# Reading a minibinder interface on an SRPBCC family protein

The target is an SRPBCC family protein from Chloroflexota.

Target sequence: MPTVEYRIEINRPLIEVFRMATDYDNLSDWQPDTTAVNMISADPIRPGTMLTIERRFMGRRTVVNVDIVDFQRNKLVEWRGAHGGFRYHRVTEFSSGGGSTVIVDKLNVNVGWIRFWYAPFVSAALKSQVSKEWENLKQRLESGAGMRG

Starting binder sequence: DPFEGLTQEEVEKVLEKFSDRFWSLIDEIGELDEEEQKKLYKKHKGNFEEFMRLVNEEAERIKRER

Structure prediction before any mutation:
């Protein structure tokens, strides 16, 4: 069961939305808690690509080691990540919604066996971060920041 | 769900209030192997329960003060 599932529709073409969402070098343009991304593998992004993402989570600077598991252009990104005792599995699906883009993002986190009572706190923090990031992308793309020119 | 009925801004306020304490608890257990974590769990169960009680109380205080 995913810890967070978020669905959003962005009134922009699928190709444009997918390109911005997977432009990892520029994630900080729409993810204020992401402070740096370091590609370990050569471009282009594909299954087996490795990168690190420096990000703030609940006030702590963390470095997430990310392995791209699946990458299907204009359709799907799946990755697994880790920092400290936290392990992540994220699947983001993209589809066309009548001239717009529908995104379904599913993020699962495993914090270890003794942390079940923290689950509501962790889930709320992740949901807050995930929703803010996607809403920022939506606003950026729909307000003309994603328009060419 | 201690955050049910809160706005996103209110959720963020609760998260910010308890983030340092959350990380202090996580740091205590995140560097130990499973056998030591099992021993820590029994020792610190009350600490984890108190943390969530305080989170719940803050969320309820926010709802009352609207």
């Amino acid at each position: 069961m995913p810890t967070v599932e978020y669905r959003i529709e962005i009134n922009r073409p699928l190709i444009e939305v997918f390109r911005m969402a997977t432009d990892y070098d520029n994630l900080s343009d729409w993810q204020p808690d992401t402070t740096a991304v370091n590609m370990i593998s050569a471009d282009p992004i594909r299954p087996g690509t490795m990168l690190t993402i420096e990000r703030r989570f609940m006030g702590r600077r963390t470095v997430v080691n990310v392995d791209i598991v699946d990458f299907q252009r204009n359709k799907l990104v799946e990755w697994r990540g880790a920092h400290g005792g936290f392990r992540y599995h994220r699947v983001t699906e993209f589809s066309s919604g009548g001239g717009s883009t529908v995104i379904v993002d599913k993020l699962n986190v495993n914090v270890g066996w003794i942390r079940f009572w923290y689950a509501p706190f962790v889930s709320a923090a992740l949901k807050s971060q995930v929703s803010k990031e996607w809403e920022n992308l939506k606003q950026r793309l729909e307000s003309g920041a994603g328009m060419r020119g | 769900d201690p955050f049910e009925g809160l706005t996103q801004e209110e959720v963020e306020k609760v998260l910010e209030k308890f983030s340092d304490r959350f990380w202090s608890l996580i740091d205590e257990i995140g560097e130990l192997d499973e056998e030591e974590q099992k021993k820590l769990y029994k020792k610190h169960k009350g600490n984890f329960e108190e943390f969530m009680r305080l989170v719940n109380e803050e969320a309820e205080r926010i709802k009352r003060e609207r």

All structures here are computed, so every effect on binding is a prediction rather than a measurement.

## The binder's first helix and opening loop

Trial 1 makes F22L/W23Y/I29H in the template, the best design so far, and the modelled interface deteriorates sharply. In the binder's first helix, L22 loses target V122, and H29 only grazes target I114, where isoleucine rested against I114 and R115. Binder Y23 loses target F86, and its hydrogen bond moves from the target backbone at M58 to F57. Thinner packing is the likely cause.

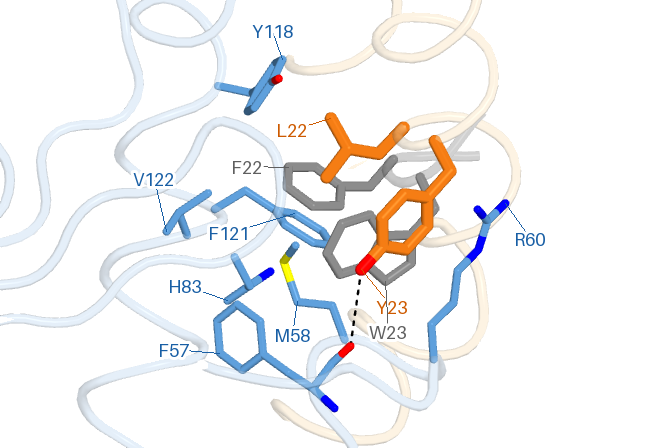
F22L/W23Y near target F57, M58 and V122, with old side chains gray, new ones orange and target residues blue. Each close-up shows one of several predicted models, with close polar atoms joined by dashes; some don't hold up in repeat predictions, and the text doesn't count them.

Trial 2, R21F/I29A, is predicted to impair binding. Binder position 21 has no lasting target contact with either side chain. Alanine at 29 gives up target R115 and scarcely reaches I114, making this shortening the likelier explanation.

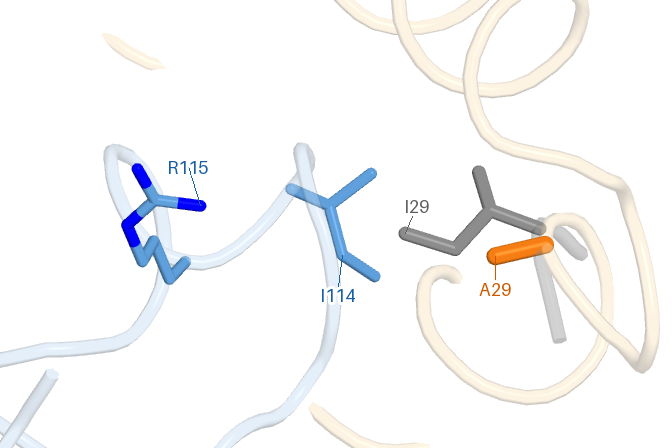
I29A beside target I114 and R115.

With P2W/F51M in trial 3, the modelled interface deteriorates. In the binder's loop, tryptophan meets target P120 just as proline did. In its second helix, methionine loses target F121 and only brushes Y118, suggesting that a flexible chain poorly replaces a ring against these aromatics.

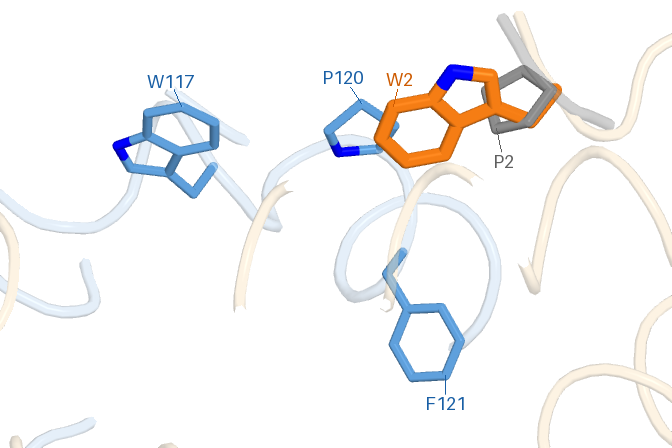
P2W near target W117, P120 and F121.

## Around target R60 and F121

Trial 4, Q8D/W23D/K38L, is predicted to impair binding severely. Binder D23 forms a salt bridge with target R60 but gives up tryptophan's contacts with F57, M58 and F86, including the backbone hydrogen bond. Binder D8 loses target K132, while L38 keeps target W113. The new charge pair apparently cannot offset the losses.

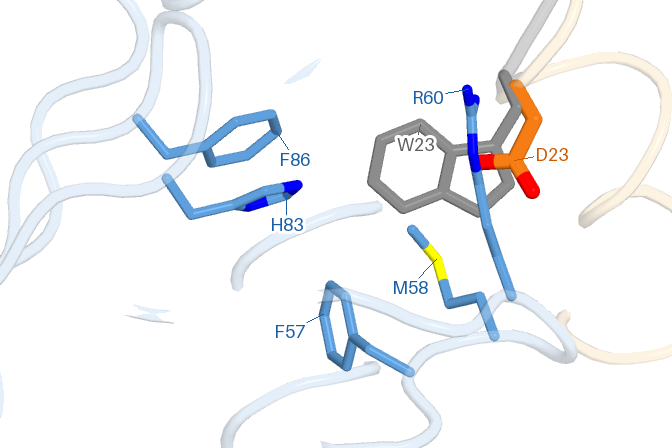
W23D among target F57, M58, R60 and F86.

Trial 5 introduces L15W/W23Y/F48I, and the modelled interface deteriorates greatly. In the template, L15 lies against target F121 and A125, W23 covers the patch around target M58, and F48 meets target W117 and Y118. The variant cannot be placed reliably, so its contacts offer no explanation.

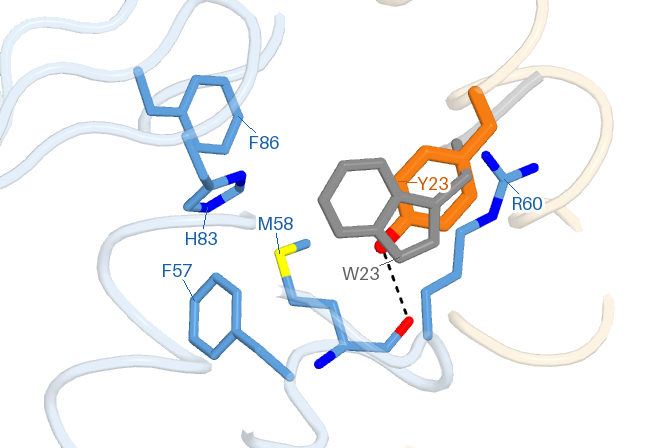
W23Y near target F57, M58, R60 and F86.

In trial 6, F3V/Q8E/L15G is predicted to impair binding strongly. Binder F3 and L15 both originally touch target F121, and Q8 touches target K132. The new arrangement is uncertain, but valine and glycine remove nonpolar surface, and glycine may also loosen the helix.

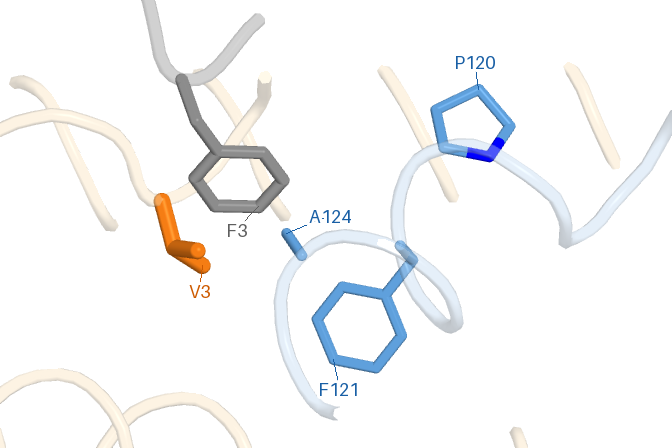
F3V beside target P120, F121 and A124.

E12H/D27Y/F51V, in trial 7, makes the modelled interface deteriorate steeply. It removes the acids that pair with target K132 and R60, along with the ring against target Y118 and F121. No dependable placement emerges, and any of these losses could contribute.

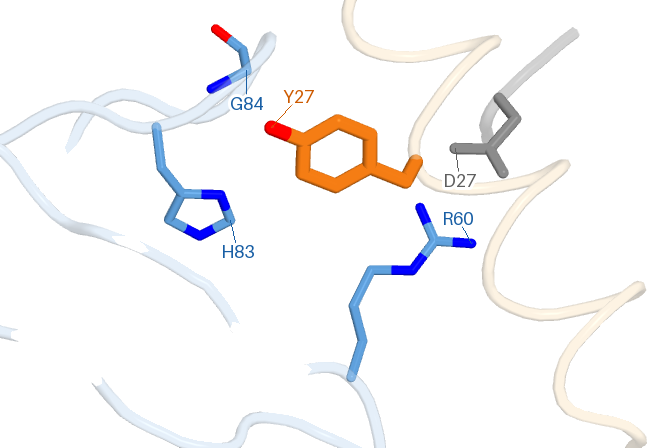
D27Y near target R60, H83 and G84, with the variant laid onto the template's pose.

Trial 8 combines W23E/D27L/E34I and is predicted to impair binding heavily. The binder loses its tryptophan against target M58 and its aspartate paired with target R60, whereas E34 only skimmed target W113. The first two changes seem more consequential, though the variant's position is unresolved.

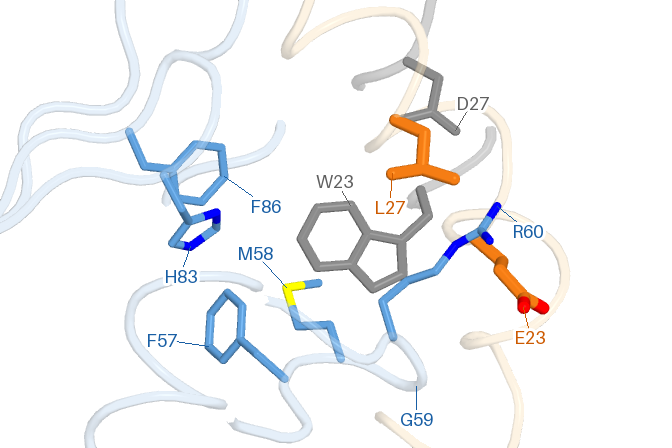
W23E/D27L near target M58, R60 and F86.

## Target M58 and the helical surface from I114 to A125

Trial 9 tries L15F/S19F/I29L, and the modelled interface deteriorates. Binder F15 adds target A124 to its partners and F19 adds target G59, but L29 loses target R115. Binder Y41 also leaves target W113. These losses may outweigh the gains, or the larger rings may fit awkwardly.

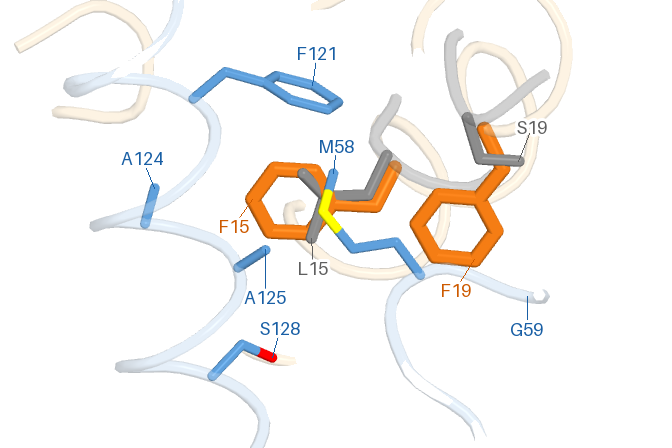
L15F/S19F beside target M58, G59, F121 and A124.

Trial 10, L15I/R21E/H44L, is predicted to improve binding. Binder I15 keeps target F121 and A125 while also reaching M58. In the second helix, L44 settles against target I114, where histidine had no stable contact. Binder position 21 still has no steady partner. Better hydrophobic coverage is a plausible reason, although no substitution is tested alone. All three enter the template.

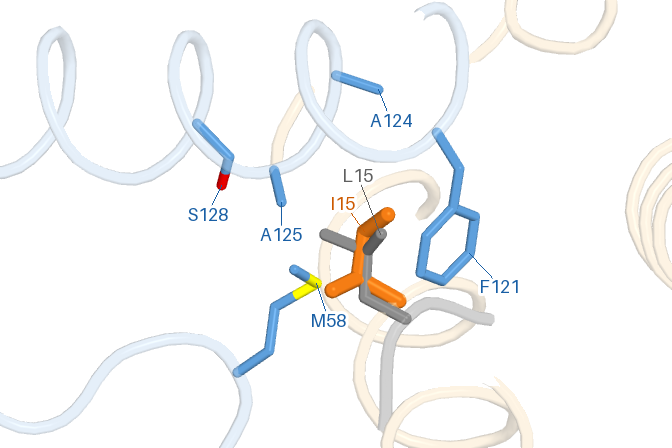
L15I among target M58, F121 and A125.

With F22Y/L25N/N47E in trial 11, predicted binding is essentially unchanged. Binder N25 stays against target Y118 and adds a hydrogen bond to it, while position 47 remains at that ring's fringe. Binder positions 22 and 23, both touching target F86 in the current template, lose it. Gains and losses may cancel, and the template stays.

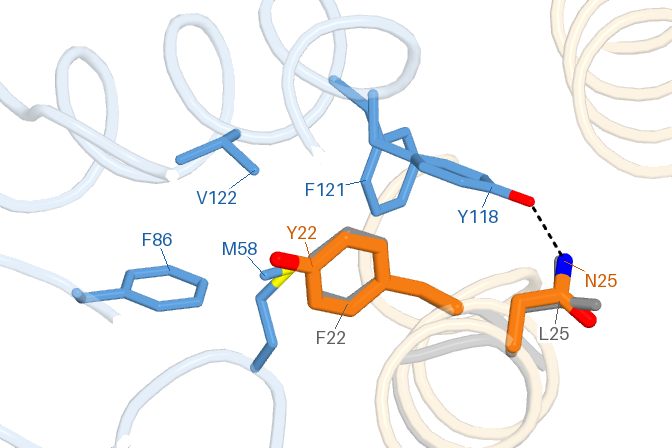
F22Y/L25N near target F86, Y118 and F121.

Trial 12 applies F22L/W23Y, and the modelled interface deteriorates drastically. Binder L22 keeps target M58 and F121 but loses F86, Y118 and V122. Binder Y23 again loses target F86 and shifts its hydrogen bond to the F57 backbone. The pair is therefore damaging without I29H, although neither member can be singled out.

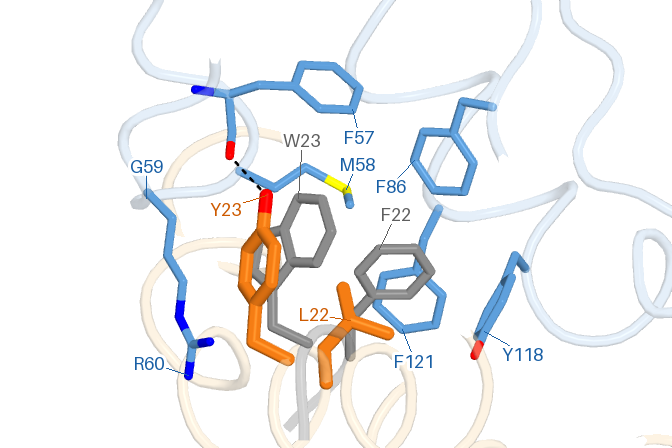
F22L/W23Y among target F57, M58, F86 and Y118.

I29Q/Q37L/F48L in trial 13 is predicted to impair binding. Binder Q29 gains a hydrogen bond to target R115 but leaves I114, which binder position 37 still touches. Binder L48 stays against target W117 and Y118, without the backbone hydrogen bond to Y118. The added polar contact seems insufficient compensation.

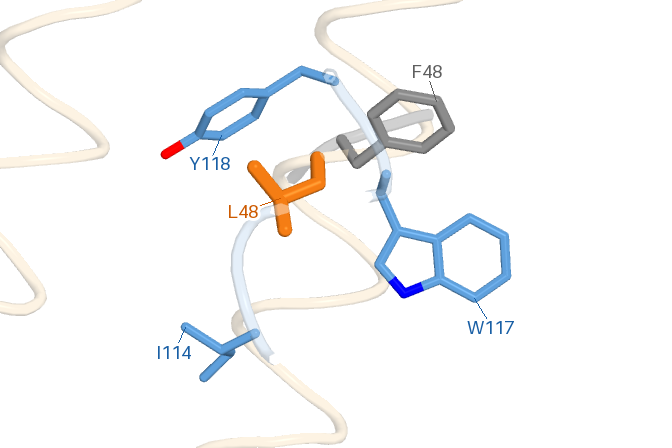
F48L beside target I114, W117 and Y118.

## The interface rim and its aromatic center

Trial 14 makes Q8L/V11T, and the modelled interface improves. Early in the binder's first helix, position 8 trades a hydrogen bond with target S131 for packing against K127, whose long aliphatic stem can suit leucine. Binder T11 rests on target A124, which valine hardly reached. This packing may explain the gain, though incompletely, since binder E12 loses its hydrogen bond to target S128 and W23 loses target F86. Both substitutions are carried forward.

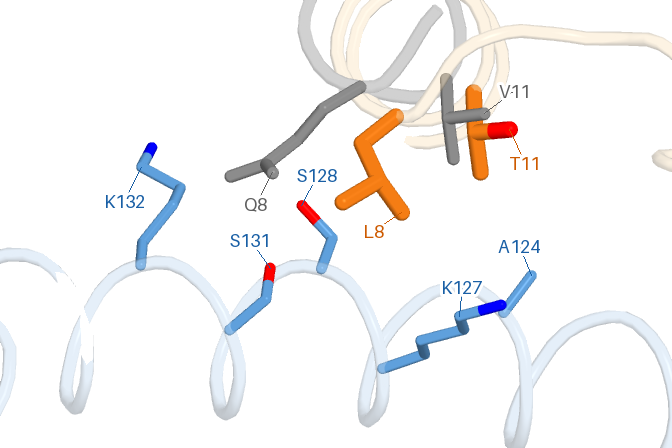
Q8L/V11T near target A124, K127 and S131.

In trial 15, D27E/L44N/F51L is predicted to impair binding greatly. Binder E27 preserves the salt bridge with target R60. However, N44 loses target I114, and L51 no longer holds target Y118 or F121. Lost nonpolar packing along the binder's second helix is the likeliest cause.

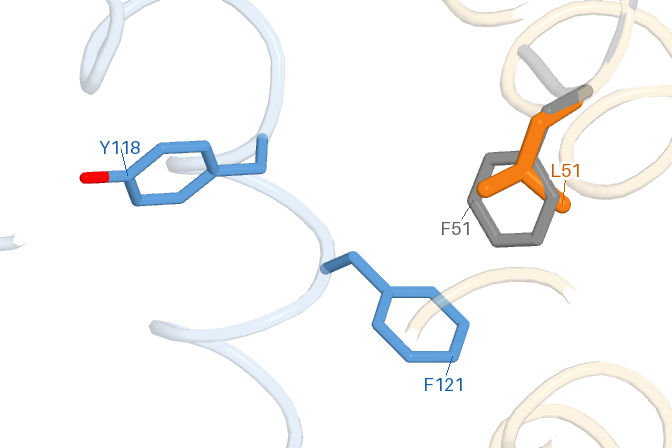
F51L beside target Y118 and F121.

After F3Y/I29T/Q37K in trial 16, the modelled interface deteriorates sharply. Binder Y3 adds target P120, and K37 retains target W113 and I114. The smaller, more polar T29 loses target I114 and only grazes R115. That loss is suspect, but with gains elsewhere, the contacts do not explain the size of the decline.

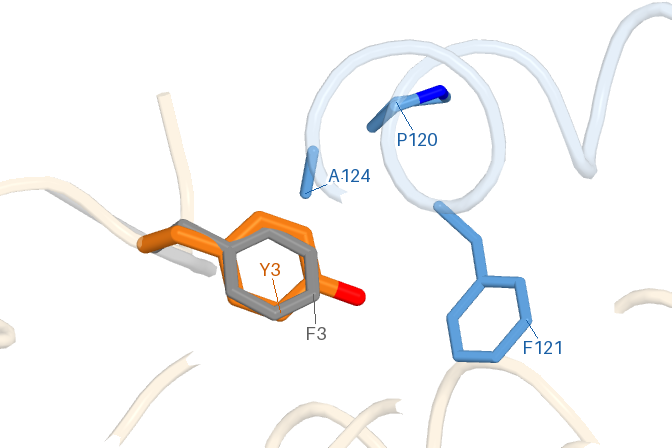
F3Y near target P120, F121 and A124.

Trial 17, F3V/F18V/G30Y, is predicted to impair binding. Binder V3 loses target F121 and nearly loses A124, while V18 still touches F121. Binder Y30 reaches target G84 and G85, where glycine merely brushed R115. The new patch apparently fails to repay the loss of aromatic surface around target F121.

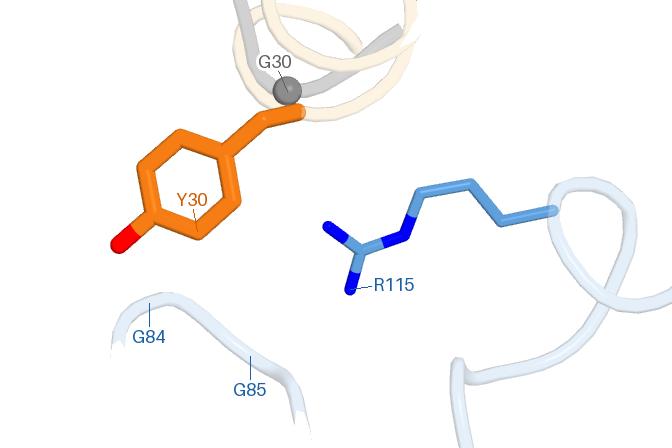
G30Y near target G84, G85 and R115.

## The interface as a whole

The best design is the template from trial 14, carrying Q8L/V11T/L15I/R21E/H44L. Its interface is modelled with confidence, and it is predicted to bind far better than the starting design.

Final binder sequence: DPFEGLTLEETEKVIEKFSDEFWSLIDEIGELDEEEQKKLYKKLKGNFEEFMRLVNEEAERIKRER

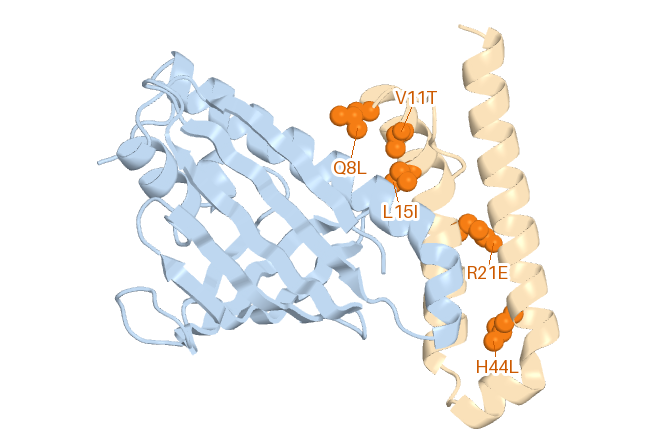
The final complex, with the target pale blue, the binder pale orange and the side chains of Q8L/V11T/L15I/R21E/H44L as orange spheres.

The predictions favor a binder with an aromatic core: F3, F22, F48 and F51 around target Y118 and F121, and W23 against target F57, M58 and R60. Tyrosine appears tolerated at binder position 22. Beside this core, they favor branched nonpolar side chains, with I15 reaching target M58 and F121, and I29 and L44 covering target I114. At the rim, they favor L8 and T11 together, facing target K127 and A124, while acids at binder positions 12 and 27 pair with target K132 and R60.

Because substitutions come in groups, these preferences remain inferences. The predictions argue against replacing binder W23 or I29, shrinking its core rings, or giving up central packing for a new salt bridge or a peripheral contact.